# A minibinder interface with a Nocardioides META domain-containing protein

The starting design is a 72-residue helical minibinder that lies against a META domain-containing protein from Nocardioides, with helices 1 and 4 making most of the contact.

Target sequence: MVRRRGTAAVVAVMLGATLAGCGQDAETDPENLTGSWVLVEFQDGNASDPLIETTVTLKDGRVAGNGGVNELTGGFKAEEGGKVTFDKVSTSRKAGPLDAADQEDRFLASLGKVAAFEVDEGDDGDRTELELKNSVGVTLLSFVEAP

Starting design: QRRRATLQELLDRYGEKASFDDREERERFDRAKAAIEANGGRISDDVAREIEKVNPVLEISLRYLDRRRRAQ

Structure prediction before any mutation:
Amino acid sequence: MVRRRGTAAVVAVMLGATLAGCGQDAETDPENLTGSWVLVEFQDGNASDPLIETTVTLKDGRVAGNGGVNELTGGFKAEEGGKVTFDKVSTSRKAGPLDAADQEDRFLASLGKVAAFEVDEGDDGDRTELELKNSVGVTLLSFVEAP
Amino acid sequence: QRRRATLQELLDRYGEKASFDDREERERFDRAKAAIEANGGRISDDVAREIEKVNPVLEISLRYLDRRRRAQ
């Protein structure tokens, strides 16, 4: 099934014309990165620990959030075709429990390898999901949009 | 089922590690966990709302894992 594109007007304009954007437009639209995101999964199906809240808010090329122990800030640049890079991500320097520090470290290491994204709005009643992927399309981090 | 085992592992670890605010919160978690276990590892909307009252991040993670299992 083709992912939802949310541009029903395209079909109406094209009484006999093609739908815009073959394939992945909504999933790779940079505007859909805007939001607040809760980490739920690392690479290879490793669930994050929900007692360690790892979050990012993405807006206007800026990253803000918490890695698990430390507040984080930085920038991102997103381009058409689902391209994204994160840059100059810095953290506060708080000490914390070992498990939280480990989750934060894995999160930050994965974030540094990100080169692509997909956003999936899902069906009615589902929360929007975000996947951040490396340069060869392997999902490194999966998020669900915060309520 | 790998996702079912992961969901159960998350529930077990949460129950072992969490500091519940009071007895009512602990009992709410325990009942929700038991309901999930009795339902083959599946999460109904009512149970998800009970988990959200305990920890919204836990509810998000469990729904995500449940949804991903169904997609397999």
């Amino acid at each position: 099934m083709v992912r939802r594109r949310g541009t029903a007007a395209v079909v109406a304009v094209m009484l006999g014309a093609t739908l815009a954007g073959c394939g992945q437009d909504a999933e790779t639209d940079p505007e859909n990165l805007t939001g607040s995101w809760v980490l739920v999964e690392f690479q290879d199906g490793n669930a994050s620990d929900p007692l360690i809240e790892t979050t990012v808010t993405l807006k206007d090329g800026r990253v803000a959030g918490n890695g698990g122990v430390n507040e984080l800030t930085g920038g991102f640049k997103a381009e058409e075709g689902g391209k994204v890079t994160f840059d100059k991500v810095s953290t506060s320097r708080k000490a914390g429990p070992l498990d939280a520090a480990d989750q934060e470290d894995r999160f930050l290491a994965s974030l540094g390898k990100v080169a692509a994204f997909e956003v999936d709005e899902g069906d009615d009643g589902d929360r929007t999901e975000l996947e951040l992927k490396n340069s060869v399309g392997v999902t490194l981090l999966s998020f669900v949009e915060a309520p | 089922q790998r996702r079912r085992a992961t969901l159960q592992e998350l529930l077990d670890r949460y129950g072992e590690k969490a500091s519940f605010d009071d007895r009512e919160e602990r009992e709410r978690f325990d009942r929700a966990k038991a309901a999930i276990e009795a339902n083959g590892g599946r999460i109904s909307d009512d149970v998800a709302r009970e988990i959200e009252k305990v920890n919204p991040v836990l509810e998000i993670s469990l729904r995500y894992l449940d949804r991903r299992r169904r997609a397999q």

The binder's Leu10, Tyr14, Val57 and Leu58 gather around Pro50 in a target loop, while Tyr14, Lys17 and Ala18 meet the adjacent Leu51. Further along helix 4, Ile60 and Tyr64 rest on the target's strands, and several charged side chains form salt bridges.

All structures are computed, and changes in binding reflect a model's assessment of each interface, not measurements. Each round edits the best design so far, called the parent.

## The Pro50 loop and the acidic patches

In round 1, the binder carrying p.Leu58Ser shows a large loss of predicted affinity in comparison to the parent. Leucine lies against the target's Pro50, whereas serine hydrogen-bonds to its backbone. The pose shifts, and the binder's Val57 and Ala18 leave Pro50 and Leu51, respectively. New contacts elsewhere apparently cannot replace this nonpolar cover, and Leu58 stays.

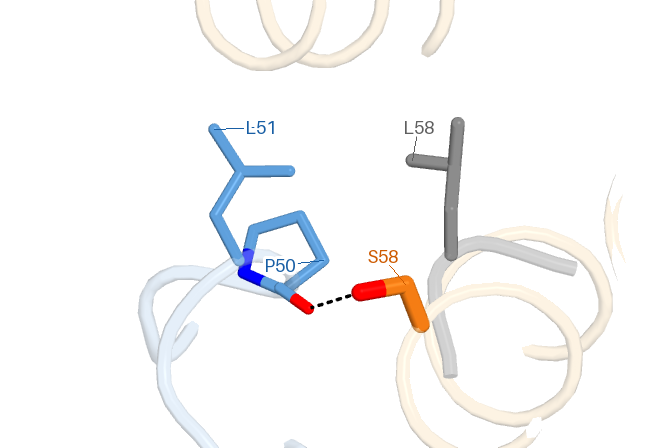
The p.Leu58Ser edit beside Pro50 and Leu51, with the old side chain gray, the new one orange and target residues blue. Only one of the repeated predictions is pictured each time, with dashes for its possible hydrogen bonds; the description keeps to bonds found in a majority of the models.

Round 2 tests p.Lys17Arg, whose predicted affinity is seemingly the same as the parent's. Arginine preserves the salt bridges to the target's Asp49 and Asp99 and the contact with Leu51, although the binder's Ala18 loses Leu51. Either long, positive side chain appears suitable, and lysine is retained.

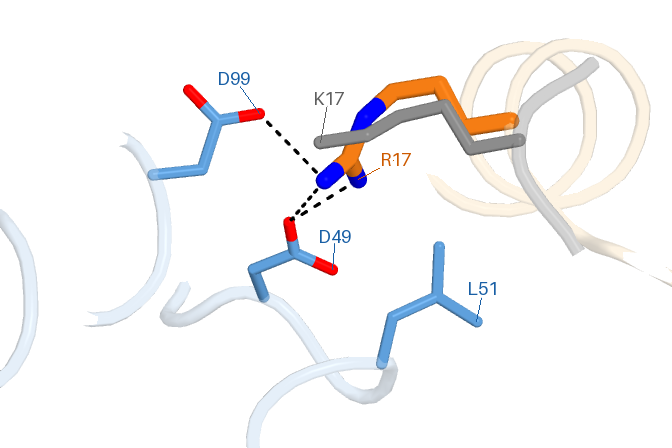
The p.Lys17Arg edit with target Asp49, Leu51 and Asp99.

What p.Arg68Gln does to modelled binding in round 3 is essentially nothing. The helix 4 arginine pairs with the target's Glu131, while glutamine only grazes Glu129. Exposed salt bridges compete with water, which may explain why this one is dispensable. The parent stands.

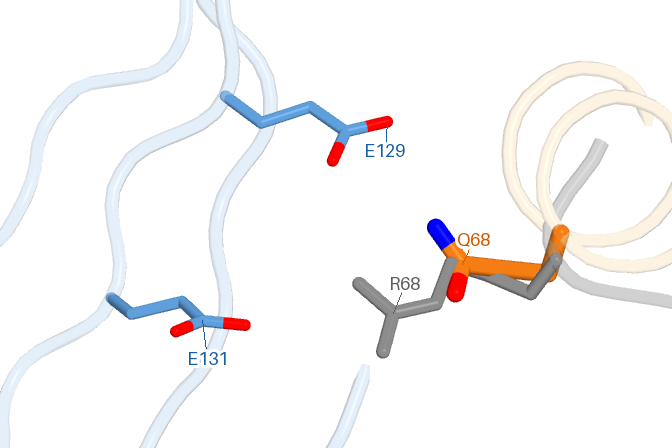
The p.Arg68Gln edit near target Glu129 and Glu131.

## Helix 4 against the strands

With p.Tyr64Phe, round 4 brings a gain in predicted affinity, and the variant becomes the parent. Removing the hydroxyl sacrifices a hydrogen bond to the target's Glu41, but the ring keeps its contacts with Val40, Glu41, Glu129 and Val144 and adds Ser142. The binder's Asn55 also gains a hydrogen bond to the Pro50 backbone. A better-seated ring may outweigh the lost bond.

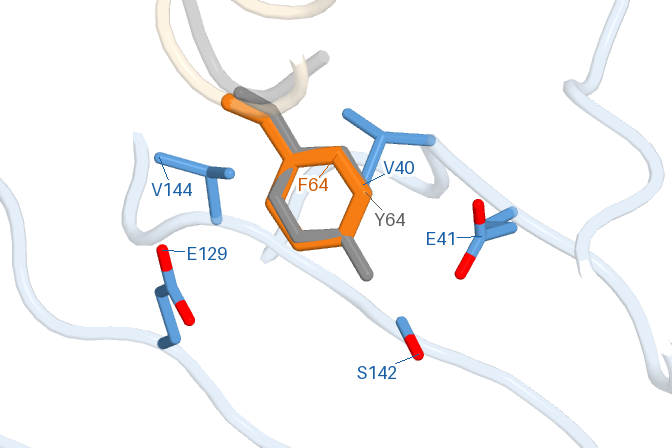
The p.Tyr64Phe edit among target Val40, Glu41, Glu129, Ser142 and Val144.

In round 5, the computed affinity of p.Ile60Leu is higher than the parent's, and the edit is carried forward. In the parent, isoleucine touches the target's Val144 and Pro147; leucine also reaches Val38 and Arg127. Branching further from the backbone probably lets it fill this largely nonpolar patch better. Arg127 also loses its salt bridge to the binder's Glu59 and its unfavorable proximity to Arg63.

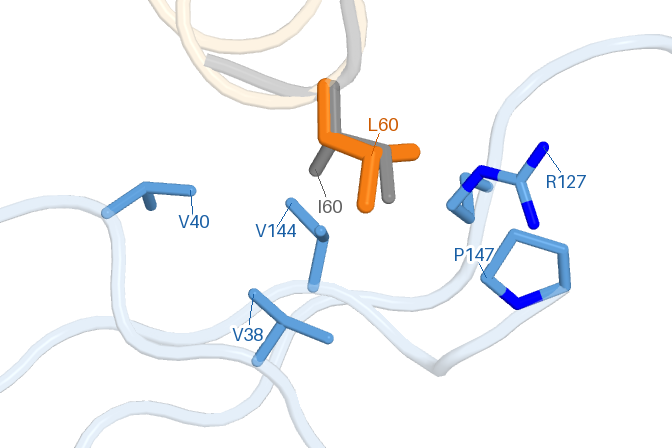
The p.Ile60Leu edit among target Val38, Val40, Arg127, Val144 and Pro147.

## The periphery and the Glu41 region

Round 6 introduces p.Arg23Pro, which does essentially nothing to predicted binding and is not kept. Neither residue at this helix 2 position makes steady contact with the target.

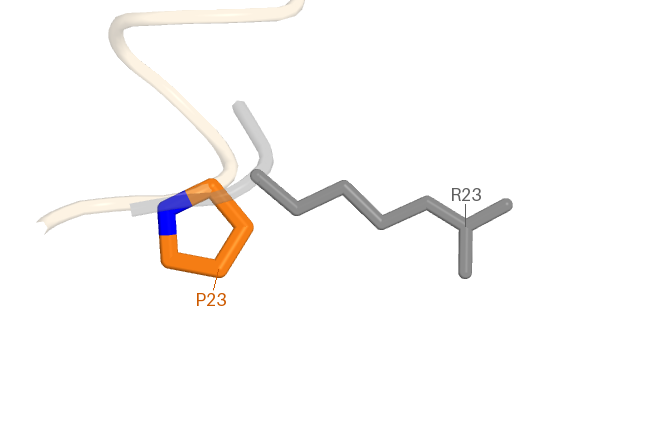
The p.Arg23Pro edit, with no target residue close enough to be drawn.

The binder carrying p.Arg13Gln in round 7 shows no change in modelled affinity. The helix 1 arginine merely brushes the target's Asp49, so little is given up when glutamine makes no lasting contact. Arg13 remains.

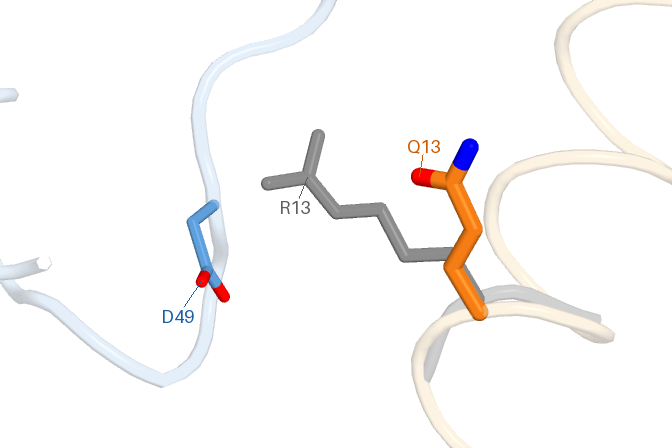
The p.Arg13Gln edit near target Asp49.

For p.Leu65Phe in round 8, predicted affinity seems to match the parent's. This helix 4 leucine hardly reaches the target's Glu41, whereas the larger ring rests against both Glu41 and Ala47. Added contact does not necessarily bring an advantage, and leucine stays.

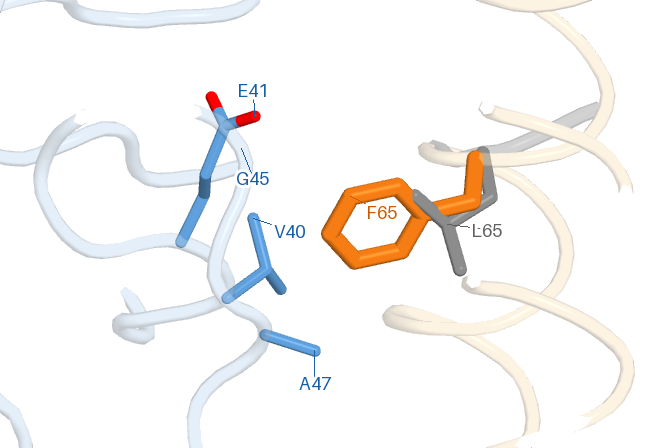
The p.Leu65Phe edit with target Val40, Glu41, Gly45 and Ala47.

The effect of p.Arg3Lys on computed binding in round 9 is negligible. In the binder's N-terminal loop, a salt bridge to the target's Glu41 gives way to glancing contacts with Asp44 and Gly45. That bridge seems to contribute little, and the parent is unchanged.

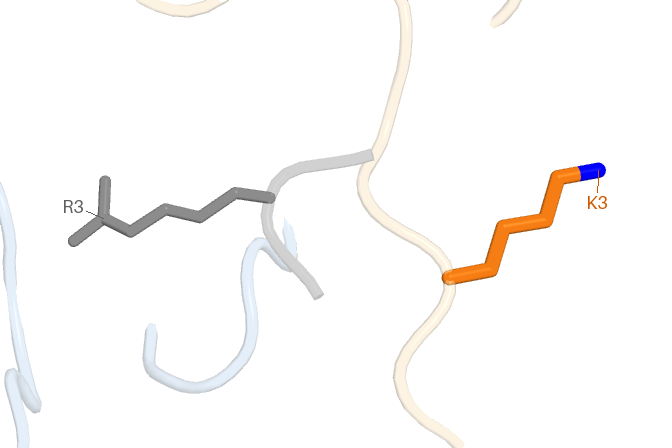
The p.Arg3Lys edit, with the old binder laid onto the new pose and no target residue near enough to be drawn.

In round 10, p.Phe64His shows about the same predicted affinity as the parent. Histidine keeps the packing against the target's Val40 and Glu41, gives up that against Glu129, Ser142 and Val144, and hydrogen-bonds to both glutamates. These bonds plausibly offset the smaller footprint, so tyrosine's poorer showing cannot be blamed on polarity alone. Phe64 is retained.

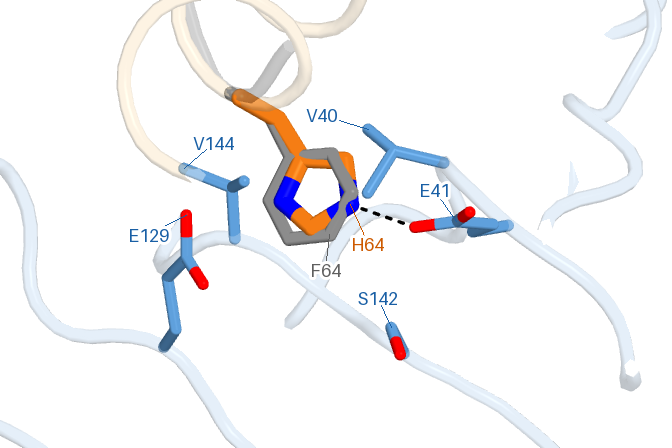
The p.Phe64His edit among target Val40, Glu41, Glu129, Ser142 and Val144.

## The N-terminal loop and the two contact helices

Round 11 tests p.Ala5Thr, whose modelled affinity is higher than the parent's, and the edit is adopted. Alanine has no steady target contact. Threonine lies against the target's Ala47 and hydrogen-bonds to the backbone of Gly45 and Ala47, with a further main-chain bond to Gly45. The binder's Arg4 now contacts Gly45 and pairs with Glu41. The gain probably comes from docking this loop against the target.

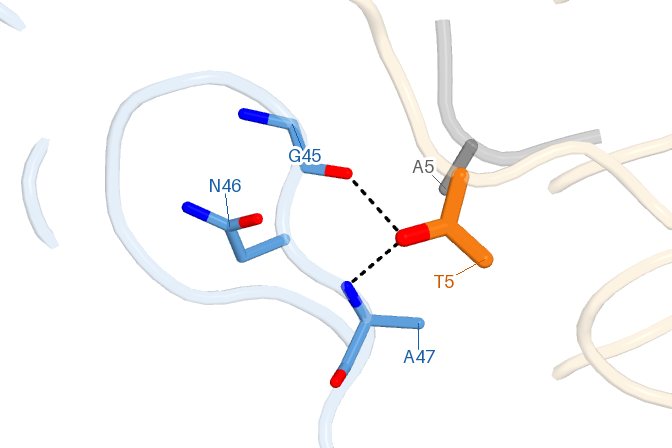
The p.Ala5Thr edit beside target Gly45, Asn46 and Ala47.

What p.Leu10Asn does to predicted binding in round 12 is very little. Leucine's contact with the target's Pro50 becomes a light touch on Ala47, Ser48 and Pro50, and the binder's Tyr14 and Asn55 lose Pro50 too. Its Arg13, however, gains hydrogen bonds to the backbone of Ala47 and Ser48, which may compensate. Leu10 stays.

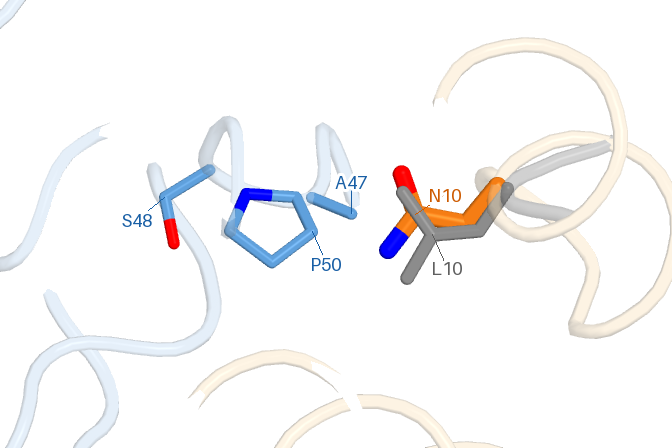
The p.Leu10Asn edit near target Ala47, Ser48 and Pro50.

Compared with the parent, the binder carrying p.Arg68Phe in round 13 shows no change in expected affinity. Arginine by now bridges the target's Glu129 and Glu131, while phenylalanine finds no stable partner. As with glutamine, the charge appears optional, though arginine is kept.

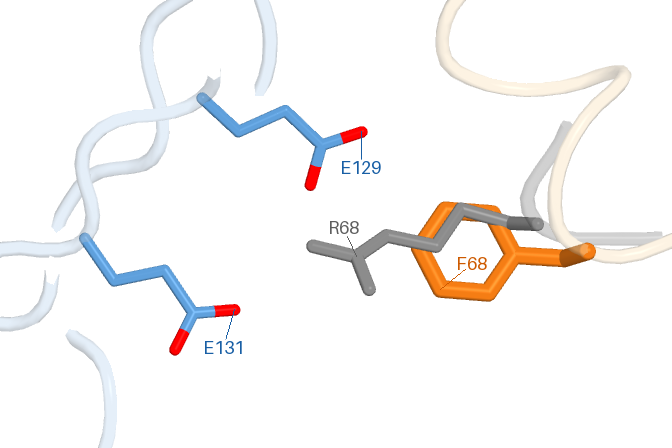
The p.Arg68Phe edit near target Glu129 and Glu131.

In round 14, the predicted affinity of p.Tyr14Lys is far lower than the parent's. Tyrosine covers the target's Pro50 and Leu51, and a flexible, charged lysine is probably a poor substitute on that nonpolar surface. The variant cannot be placed with confidence, so its contacts are unknown. Tyr14 is retained.

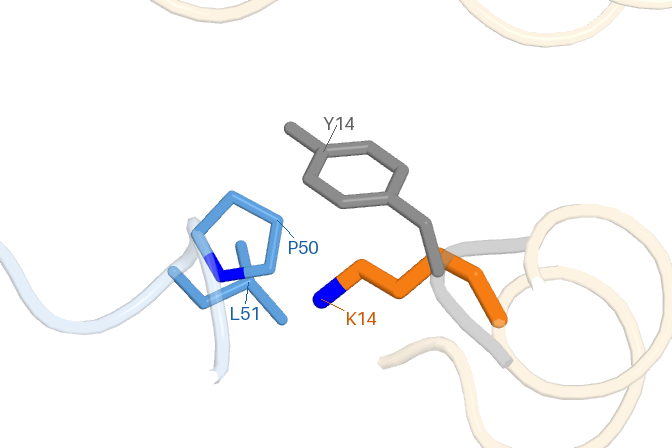
The p.Tyr14Lys edit beside target Pro50 and Leu51, with the variant laid onto the earlier design's pose.

The p.Arg67Glu edit of round 15 does essentially nothing to modelled binding. This helix 4 arginine forms salt bridges with the target's Asp120, Asp126 and Glu129 and a hydrogen bond to the Arg127 backbone. Glutamate still touches Asp126 but puts negative charge beside it and Glu129. The contacts do not explain this tolerance, and the parent stands.

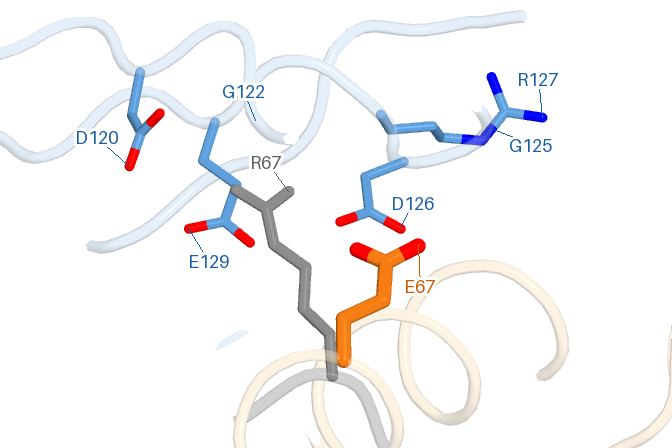
The p.Arg67Glu edit near target Asp120, Asp126, Arg127 and Glu129.

Round 16 introduces p.Thr5Ile, with no change in predicted affinity relative to the parent. Isoleucine loses the hydrogen bonds to the target's Gly45 and Ala47 but still rests against Ala47. The binder's Arg4 leaves Gly45 and Asn55 loses its Pro50 bond, while Val57 gains Val38. A branched side chain reaching Ala47 may thus matter more than threonine's hydroxyl. Thr5 remains.

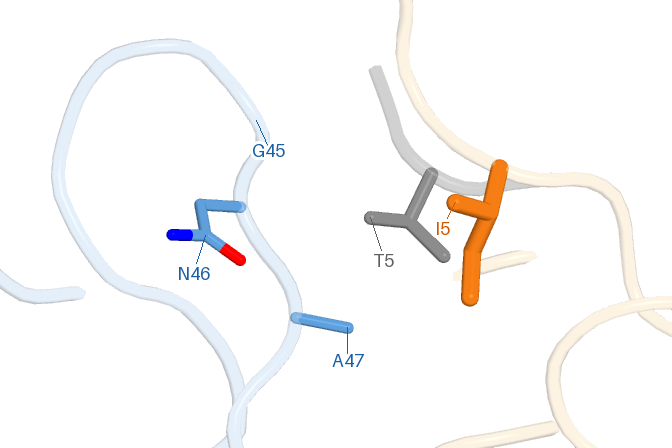
The p.Thr5Ile edit beside target Gly45, Asn46 and Ala47.

For p.Leu10Ile in round 17, computed affinity is seemingly the same as the parent's. Isoleucine keeps the contact with the target's Pro50 and adds Ala47, while the binder's Tyr14 loses Pro50. Together with asparagine, this suggests a permissive position, and the edit is not adopted.

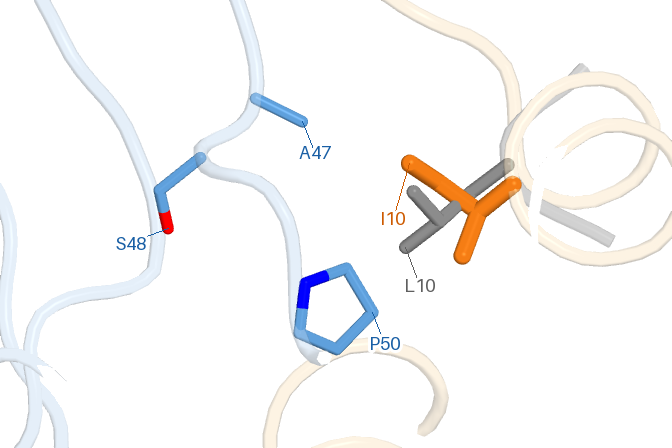
The p.Leu10Ile edit near target Ala47, Ser48 and Pro50.

## The interface as a whole

The best design carries p.Ala5Thr + p.Ile60Leu + p.Tyr64Phe. Its predicted binding is far better than that of the starting design, and its interface is modelled with confidence.

Final design: QRRRTTLQELLDRYGEKASFDDREERERFDRAKAAIEANGGRISDDVAREIEKVNPVLELSLRFLDRRRRAQ

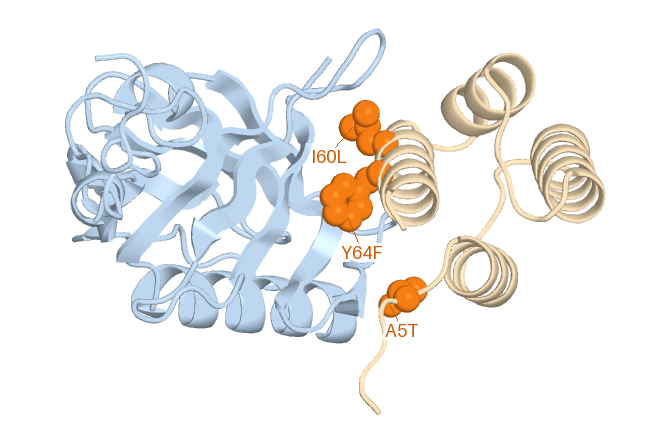
The final complex, with the target pale blue, the binder pale orange and the side chains that differ from the start as orange spheres.

The predictions favor a binder that covers the target's Pro50–Leu51 loop with large hydrophobic side chains, here Tyr14 and Leu58. Over the strands, they prefer leucine to isoleucine at binder position 60, against the target's Val38, Val144 and Pro147, and phenylalanine or histidine to tyrosine at position 64, against Val40 and Glu41. At position 5, they favor a branched residue, threonine or isoleucine, that reaches the target's Ala47.

Lysine and arginine serve equally at binder position 17, beside the target's Asp49 and Asp99. The salt bridges from positions 3, 67 and 68 each appear dispensable, and positions 10, 13, 23 and 65 tolerate the substitutions tried. What the predictions chiefly warn against is replacing the hydrophobic cover at positions 14 and 58 with charged or small polar side chains.